A glutamate set in an alanine-rich helix is the most distinctive residue of this site on adenosylmethionine decarboxylase from Actinomyces. Beside that helix runs a beta strand with backbone groups open to hydrogen bonding. The binder is a 120-residue nanobody. Every structure and outcome here is computed, and none rests on a binding measurement.

Target sequence: MRAGICSVTYGFHGAQHDRLNDPGLVHAALVEAAASAGLTAVASTHHAFEPQGLSAVVLLSESHIAAHTWPETGRAYVTLTSCKAMSRRAIEALGEQLAARLGASGVESRAVSLSEEGPR

Starting nanobody: QVQLQESGGGLVQAGGSLRLSCAASGSTFSIVYMGWYRQAPGKEREQVAGIMRDGRATYADSVKGRFTISRDNDTVYLQMNSLKPEDTAVYYCAALAQLVDRPNLFFQYWGQGTQVTVSS

Here is the predicted structure of the unmutated complex.
């Protein structure tokens, strides 16, 4: 049942400098995360900042997942918008998966859901 | 464009083994990530395993210890041991390709799928 939209924001800390500044790794981590959420990646792109840091976005069939990284502080921010419902447990597991790929020591998340109509 | 050719599927008895392979071909791309996904009838596609250019691999919990992903250049393999009837599915190869001429652009490509059937 797809009655609405869920957006999840993840904040990572203690992530490894070299991973946060590696475009291939960041793109792959986002594609893996989308797959774990049952979403299909189509294409992605990024911008690399001087002297370091990335803003990346993965276009999904019906939504997106994006990342912004600060290698100098070991921080990253990932936003996933999904047309599929995600349980709290699934949201947390996805955050831990991303943390493992980025080498982060911690992750926190907040989710926002919008629905046009409640149950009848 | 990247073309993916899968092979190695077939019919096998429970407890048996199969080895899937997938070769990526195409010019003007660098393959940064390759993976295997599967889809059983009436179910959503799920990630089975993935491997980065540098050899780092991930596995779905349901296949850990039984399946091994490996990569030789732009060819990925999936060694499937101790197969169970619930492993029956169409297995798809996927590759995340980075454009050599436009290295900020990445595309996801899919193979045609190969059937794996595990009988009791």
């Amino acid at each position: 049942m797809r009655a609405g939209i869920c957006s999840v924001t993840y904040g990572f800390h203690g992530a490894q400098h070299d991973r946060l500044n590696d475009p291939g790794l960041v793109h792959a981590a986002l594609v893996e995360a989308a797959a774990s959420a049952g979403l299909t990646a189509v294409a992605s792109t990024h911008h690399a900042f001087e002297p370091q840091g990335l803003s990346a976005v993965v276009l999904l069939s019906e939504s997106h997942i994006a990342a912004h990284t600060w290698p100098e502080t070991g921080r990253a921010y990932v936003t996933l918008t999904s047309c599929k419902a995600m349980s709290r447990r699934a949201i947390e597991a996805l955050g831990e998966q991303l943390a493992a790929r980025l080498g982060a020591s911690g992750v926190e998340s907040r989710a926002v859901s919008l629905s046009e109509e409640g149950p009848r | 464009q990247v073309q993916l050719q899968e092979s190695g599927g077939g019919l096998v008895q429970a407890g048996g083994s199969l080895r899937l392979s997938c070769a990526a071909s195409g010019s003007t791309f660098s393959i940064v990530y390759m993976g295997w996904y599967r889809q059983a009838p009436g179910k959503e596609r799920e990630q089975v395993a993935g491997i980065m250019r540098d050899g780092r691999a991930t596995y779905a919990d349901s296949v850990k210890g039984r399946f091994t992903i490996s990569r030789d250049n732009d060819t990925v393999y999936l060694q499937m041991n101790s197969l169970k009837p619930e492993d029956t599915a169409v297995y798809y190869c996927a590759a995340l390709a980075q454009l050599v001429d436009r290295p900020n652009l990445f595309f996801q490509y899919w193979g045609q799928g190969t059937q794996v059937t595990v009988s009791s």

Numbering runs sequentially along each chain, with no antibody scheme. That glutamate is the target's E32. At the start, the binder's Y33 and T58 hydrogen-bond to it, M52 lies against target R101, and binder L96 covers target H27, A28 and V31. The binder's CDR3, from N104 to Q108, follows the target strand from H46 back to V42. Every replacement below is in the binder.

## Candidate 1: R56->L

R56->L, in CDR2, is predicted to impair binding. The arginine sits near the target's R19 and R101, so removing its positive charge might seem helpful. With leucine, however, the complex has no reliable modelled arrangement. A branched hydrocarbon may be a poor match for such polar surroundings.

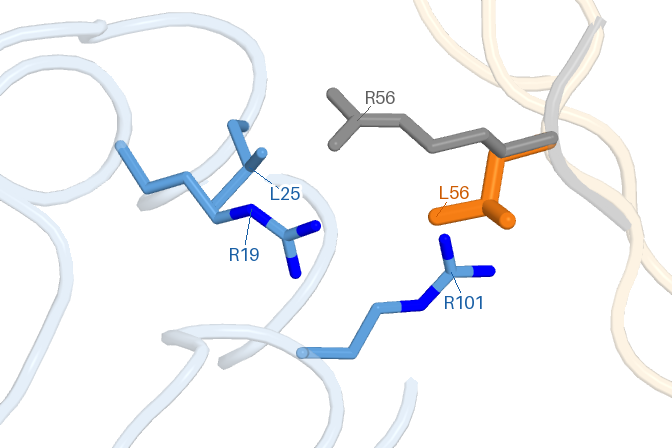
R56->L is overlaid on the earlier pose near target R19, L25 and R101, with the old side chain gray, the new one orange and target residues blue. The close-ups each come from a single predicted structure, whose polar contacts are dashed; a bond that most other predictions lack is treated as absent in the text.

## Candidate 2: Y33->F and N104->G

With Y33->F in CDR1 and N104->G in CDR3, predicted affinity falls sharply, and the binder's placement becomes uncertain. Phenylalanine lacks the hydroxyl that Y33 offers target E32. Glycine removes the side chain lying against target H46 and may loosen a backbone that bonds to T45 and H46. Either change could be responsible.

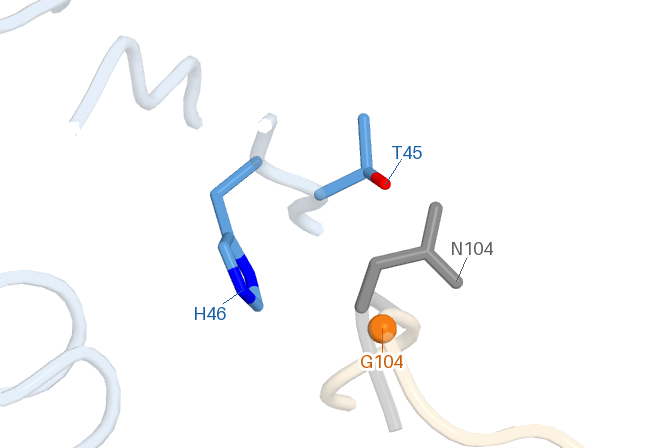
N104->G is shown beside target T45 and H46.

## Candidate 3: L96->V

The CDR3 replacement L96->V is expected to give a weaker binder. Leucine reaches H27, A28 and V31 on the target helix, while the valine variant has no dependable pose. Valine is shorter and branches right next to the backbone, so it probably cannot span the same gap.

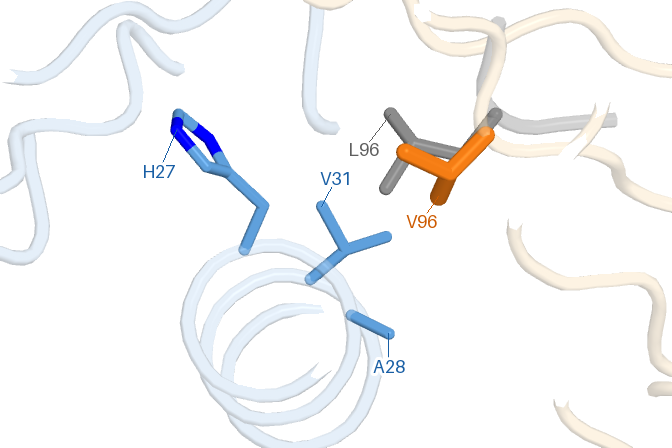
L96->V is shown with target H27, A28 and V31.

## Candidate 4: F106->Y

Predicted affinity rises with F106->Y in CDR3. Both rings rest against target G24 and H27, and both residues pair their backbone with S44. Elsewhere, binder T58 trades its hydrogen bond to target R101 for simple packing. The added hydroxyl has no evident partner, so the contacts leave the gain unexplained. Y106 is carried forward in the best design so far.

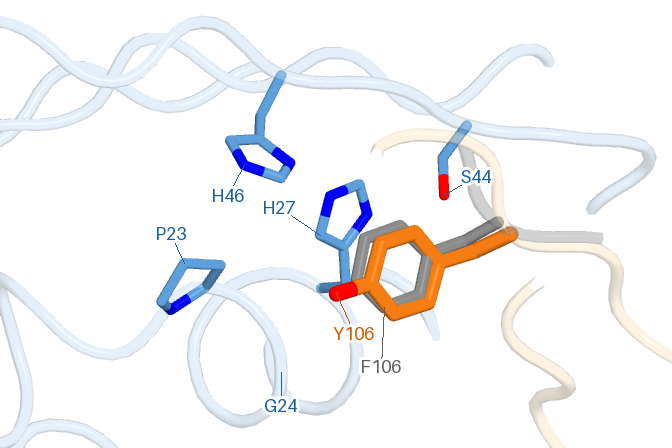
F106->Y is shown among target P23, G24, H27, S44 and H46.

## Candidate 5: M52->F

M52->F, in CDR2, is predicted to impair binding. In the best design so far, methionine touches target L25, A28 and R101, whereas phenylalanine keeps only A28. A flexible chain can plausibly follow this uneven surface better than a rigid ring.

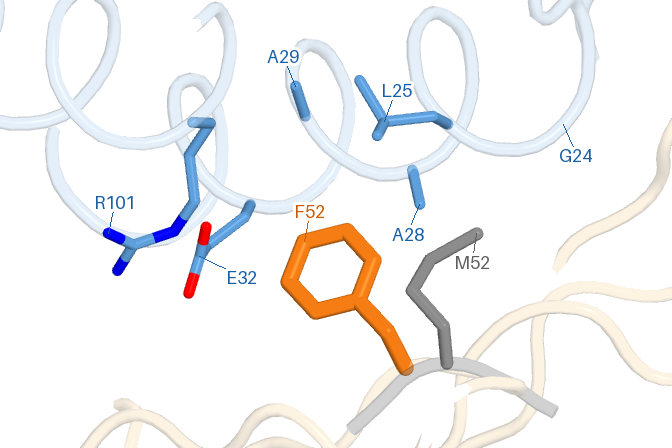
M52->F is shown with target G24, L25, A28, A29, E32 and R101.

## Candidate 6: Y33->R and L96->I

Combining Y33->R with L96->I gives what is expected to be a much weaker binder, with no trustworthy docking geometry. Arginine could in principle pair with target E32, but it gives up the ring that covers A28 and E32 and brings positive charge toward R101. Isoleucine, like valine, branches near the backbone and may miss leucine's helix contacts. Their separate effects are unknown.

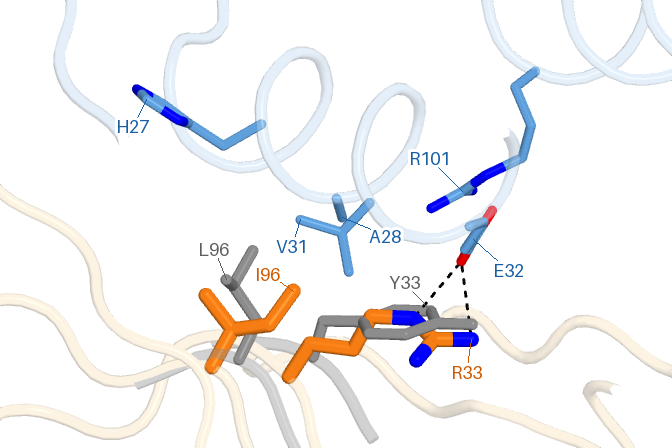
Y33->R and L96->I are shown near target H27, A28, V31, E32 and R101.

## Candidate 7: Y106->N

Y106->N makes predicted affinity fall steeply. Tyrosine lays its ring against target G24 and H27 while its backbone bonds to S44, and with asparagine the model settles on no clear complex. A small amide offers much less packing surface, which likely matters where CDR3 lies between helix and strand.

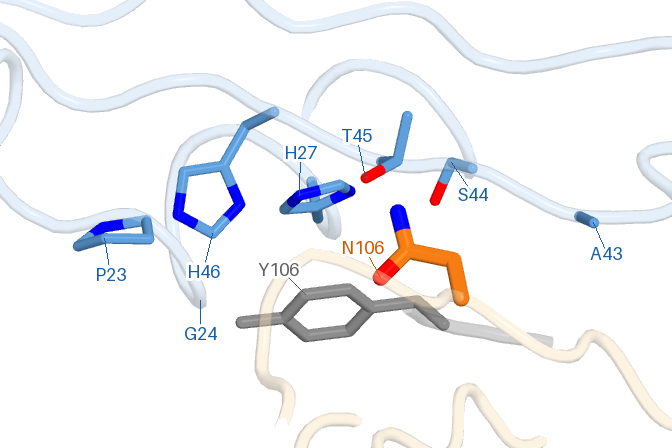
Y106->N is overlaid on the earlier pose near target P23, G24, H27 and A43 through H46.

## Candidate 8: T58->D and Q108->L

T58->D in CDR2 and Q108->L in CDR3 are together predicted to impair binding severely. Before the change, T58 touches target R101 and Q108 touches A41. Afterward, the pose is too uncertain to read. Aspartate might be drawn to R101 yet repelled by nearby E32, and leucine may have the wrong shape beside A41, but the pair cannot separate these possibilities.

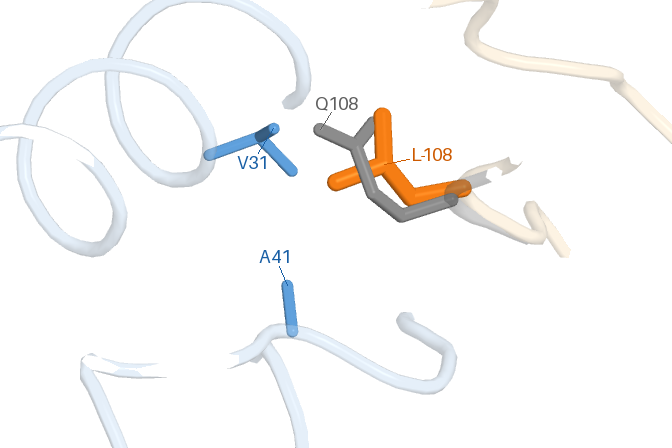
Q108->L is shown near target V31 and A41.

## Candidate 9: I51->S

Predicted affinity is essentially unchanged by I51->S in CDR2. Isoleucine only grazes target R101, and serine makes no lasting contact, which suggests the position contributes little directly. Binder V32 gains a contact with target G24 and T58 recovers its hydrogen bond to R101, with no net benefit. I51 stays.

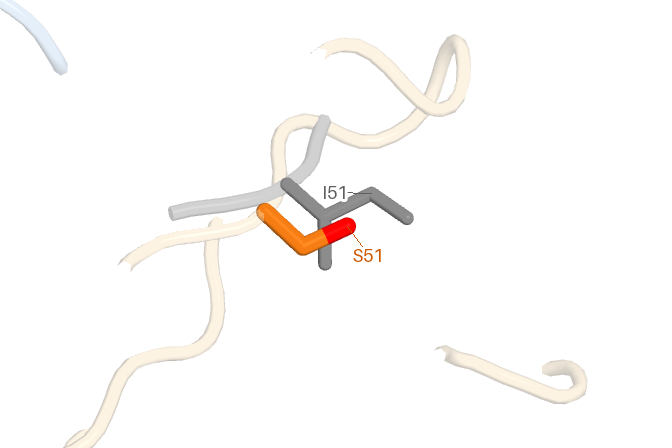
I51->S is shown with no target residue close enough to draw.

## Candidate 10: Q108->M

Q108->M is expected to make a much stronger binder. Glutamine touches only target A41. Methionine packs against both A41 and V42, and the backbone hydrogen bond to V42, seen at the start but absent after F106->Y, returns. A long nonpolar chain seems to suit this hydrophobic end of the strand.

Other packing grows too: binder V32 meets target G24, Y33 meets V31 and Q47 meets A35. The gain comes even though Y33 and Q47 lose hydrogen bonds to target E32 and R56 loses a salt bridge to target D22. The best design so far now carries Y106 and M108.

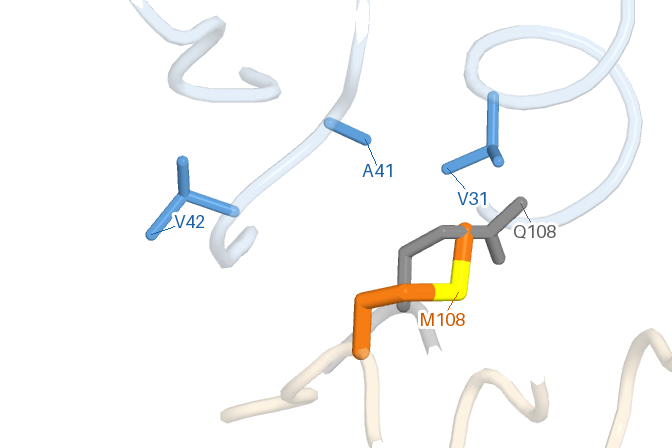
Q108->M is shown with target V31, A41 and V42.

## Candidate 11: M52->F and L96->F

When M52->F is paired with L96->F, predicted affinity falls. F52 keeps target A28 and adds E32, but lets go of L25 and R101. F96 keeps V31 and exchanges H27 for A41, A43 and S44, reaching across to the strand. Meanwhile CDR1 loses packing, binder V32 from target G24 and Y33 from A28 and E32. With both replacements present, the effect of F96 itself stays open.

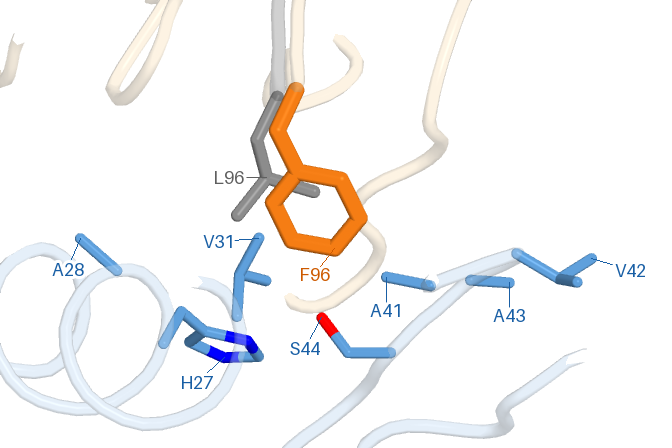
L96->F is shown with target H27, A28, V31 and A41 through S44.

## Candidate 12: M52->F with M108 in place

M52->F alone, on the design that contains M108, is predicted to impair binding greatly. The ring touches target A28, A29, E32 and R101 but leaves L25, and binder Y33 no longer packs on E32. The ring may be crowding its neighbor off the helix, so touching more residues need not mean fitting better.

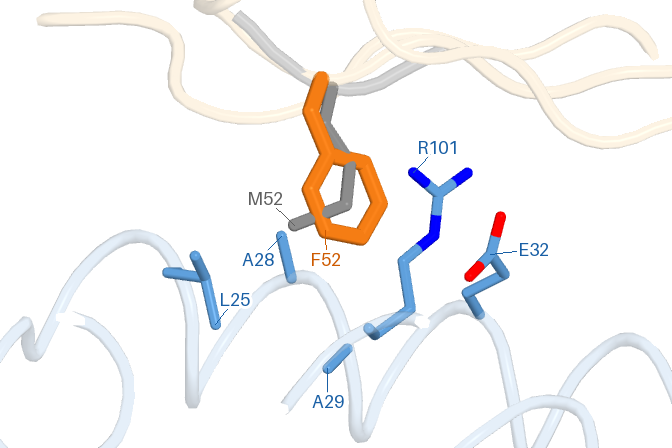
M52->F is shown among target L25, A28, A29, E32 and R101.

## Candidate 13: G50->H

A weaker binder is expected from G50->H in CDR2. Glycine hardly reaches target E32, while histidine packs against it and forms a hydrogen bond, and binder M52 comes to touch it too. In exchange, binder Y33 loses target A28, T58 loses its packing on E32, and N104 loses a hydrogen bond to T45. The room left by glycine probably lets the neighboring residues seat properly.

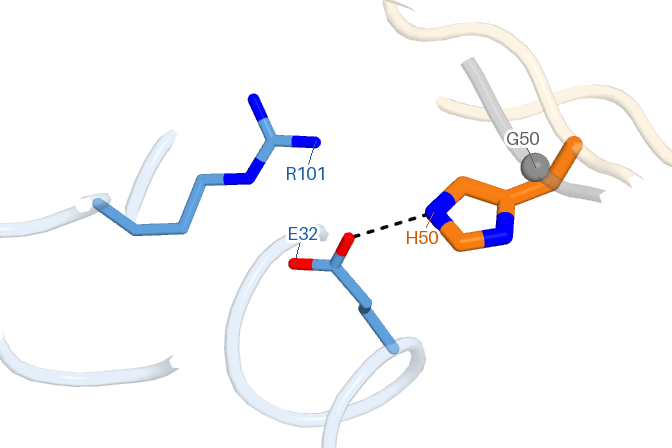
G50->H is shown beside target E32 and R101.

## Candidate 14: R56->A and Y106->N

Predicted affinity falls with R56->A and Y106->N together. Alanine removes the like charge near target R19 and R101, but also most of the packing on R101. N106 keeps the backbone pairing with target S44 and hydrogen-bonds to H27 and S44 in place of the ring's packing on H27. Binder L96 loses target V31, and N104 gains one bond to H46 while losing bonds to T45 and the H46 backbone. The result fits a preference for a ring at 106, though A56 may contribute.

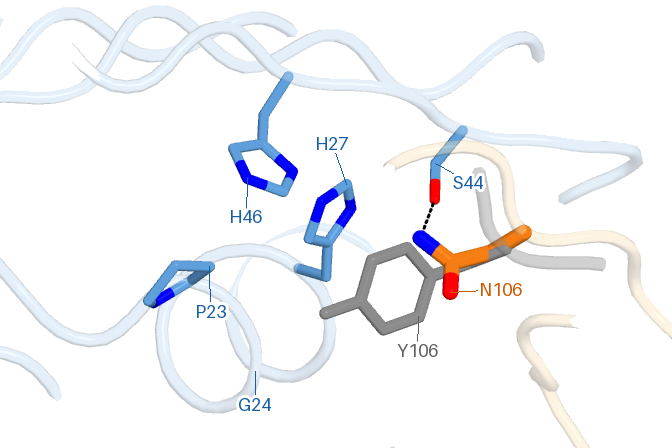
Y106->N is shown with target P23, G24, H27, S44 and H46.

## Candidate 15: T58->S

T58->S is predicted to impair binding. Serine preserves both hydrogen bonds, to target E32 and R101, but threonine's packing against E32 disappears, as does that of binder Y33. The two residues differ by a single methyl group, which apparently helps the binder close around the glutamate.

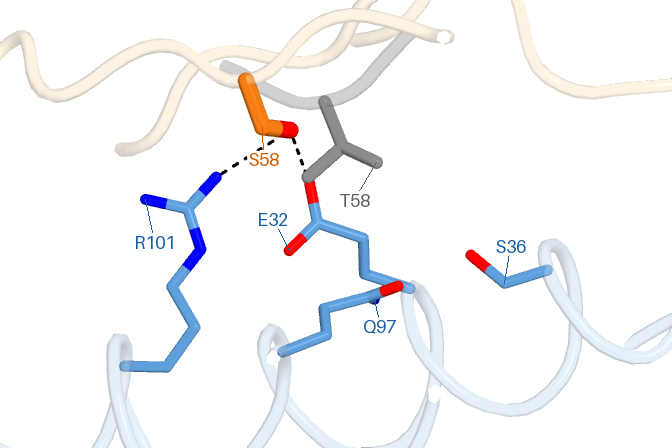
T58->S is shown with target E32, S36, Q97 and R101.

## Candidate 16: S30->R and M52->F

With S30->R in CDR1 alongside M52->F, the design is expected to be a far weaker binder. Neither residue at position 30 holds a contact with the target. F52 retains target L25 and A28 but loses R101, as does binder R56. Binder Y33 and Q47 regain hydrogen bonds to target E32 while giving up packing on V31 and A35, and L96 picks up A28. F52 is the likelier cause, since it produces a similarly large drop alone.

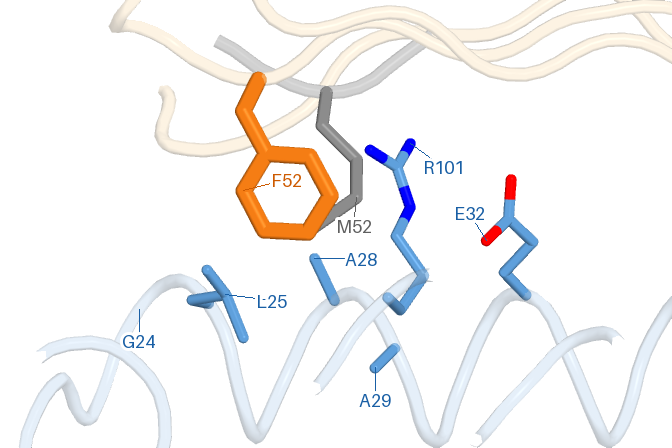
M52->F is shown near target G24, L25, A28, A29, E32 and R101.

## Candidate 17: L96->T

Predicted affinity falls a long way with L96->T. Leucine covers target H27 and V31, and the threonine variant cannot be placed with confidence. Threonine shares valine's short, branched shape and adds a hydroxyl, which probably suits this largely nonpolar patch poorly.

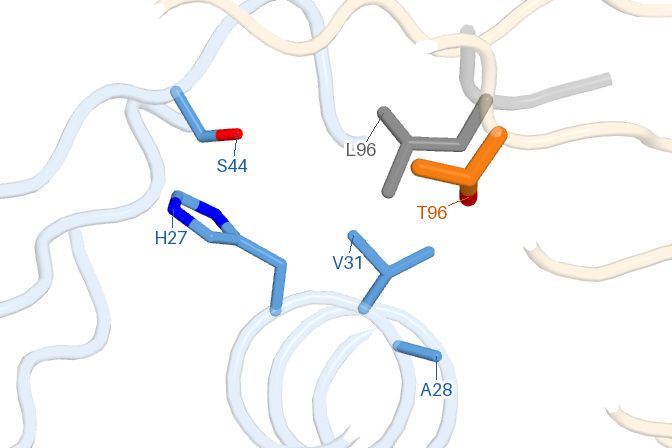
L96->T is shown with target H27, A28, V31 and S44.

## Candidate 18: R56->S and L96->F

R56->S together with L96->F is predicted to improve binding. Serine still touches target R101, without putting a positive charge next to it and R19. F96 leaves H27 but bridges V31 on the helix to A43 and S44 on the strand. Binder M52 adds target A29 and E32, while N104 gains one hydrogen bond to H46 and loses backbone-related bonds to H46 and a bond to T45. Charge relief and fuller packing are both plausible, but neither replacement is tested alone. Both are kept.

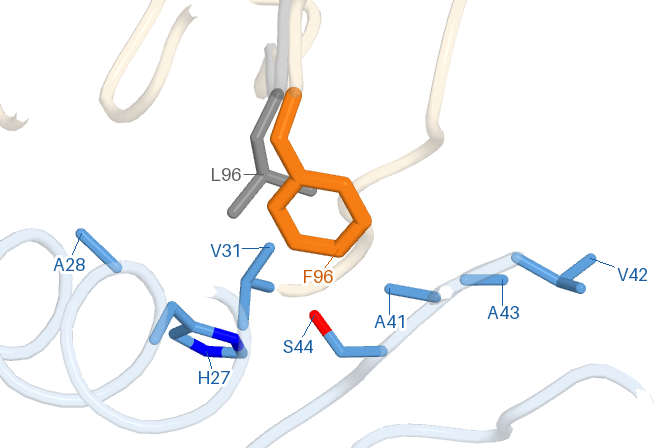
L96->F is shown among target H27, A28, V31 and A41 through S44.

## The resulting design

The overall best is candidate 18, which carries R56->S, L96->F, F106->Y and Q108->M. It has a confidently modelled interface and is expected to be a much stronger binder than the starting nanobody.

Final sequence: QVQLQESGGGLVQAGGSLRLSCAASGSTFSIVYMGWYRQAPGKEREQVAGIMRDGSATYADSVKGRFTISRDNDTVYLQMNSLKPEDTAVYYCAAFAQLVDRPNLYFMYWGQGTQVTVSS

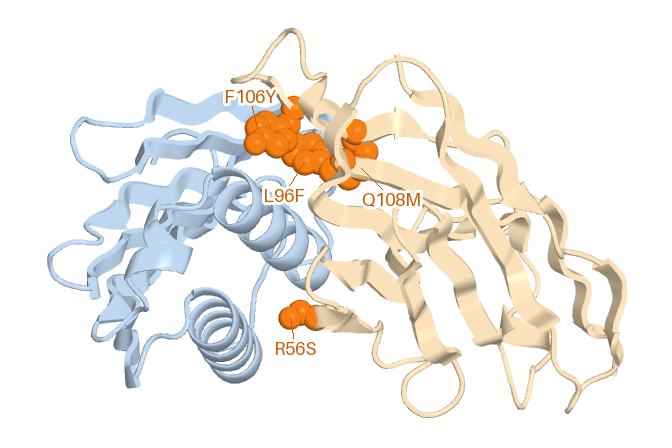
The whole final complex shows the target in pale blue and the binder in pale orange, with side chains that differ from the start as orange spheres.

## What this target wants

Along the strand, the predictions favor a CDR3 that pairs its backbone with target V42 and S44 and covers the nearby side chains. That means methionine at binder position 108 against target A41 and V42, and an aromatic ring at 106, preferably tyrosine, against H27. Binder N104 and F107 stay in contact with target H46 and A43. Position 96 appears to need a hydrophobic side chain long enough to reach target V31: leucine, or phenylalanine in combination with S56. Every design with valine, isoleucine or threonine there is predicted to be weaker.

Around target E32, the predictions favor close packing over additional hydrogen bonds. Keep the binder's flexible M52, the methyl-bearing T58 and the small G50, and avoid phenylalanine at 52. Y33 is worth retaining, although it is only ever replaced as part of a pair. Near target R101, the small polar S56 fits the best design, while leucine shows that removing the charge is not enough. At the edges, binder E44 pairs with target K84, Q47 touches A35 and W110 rests on T40, all untested by replacement.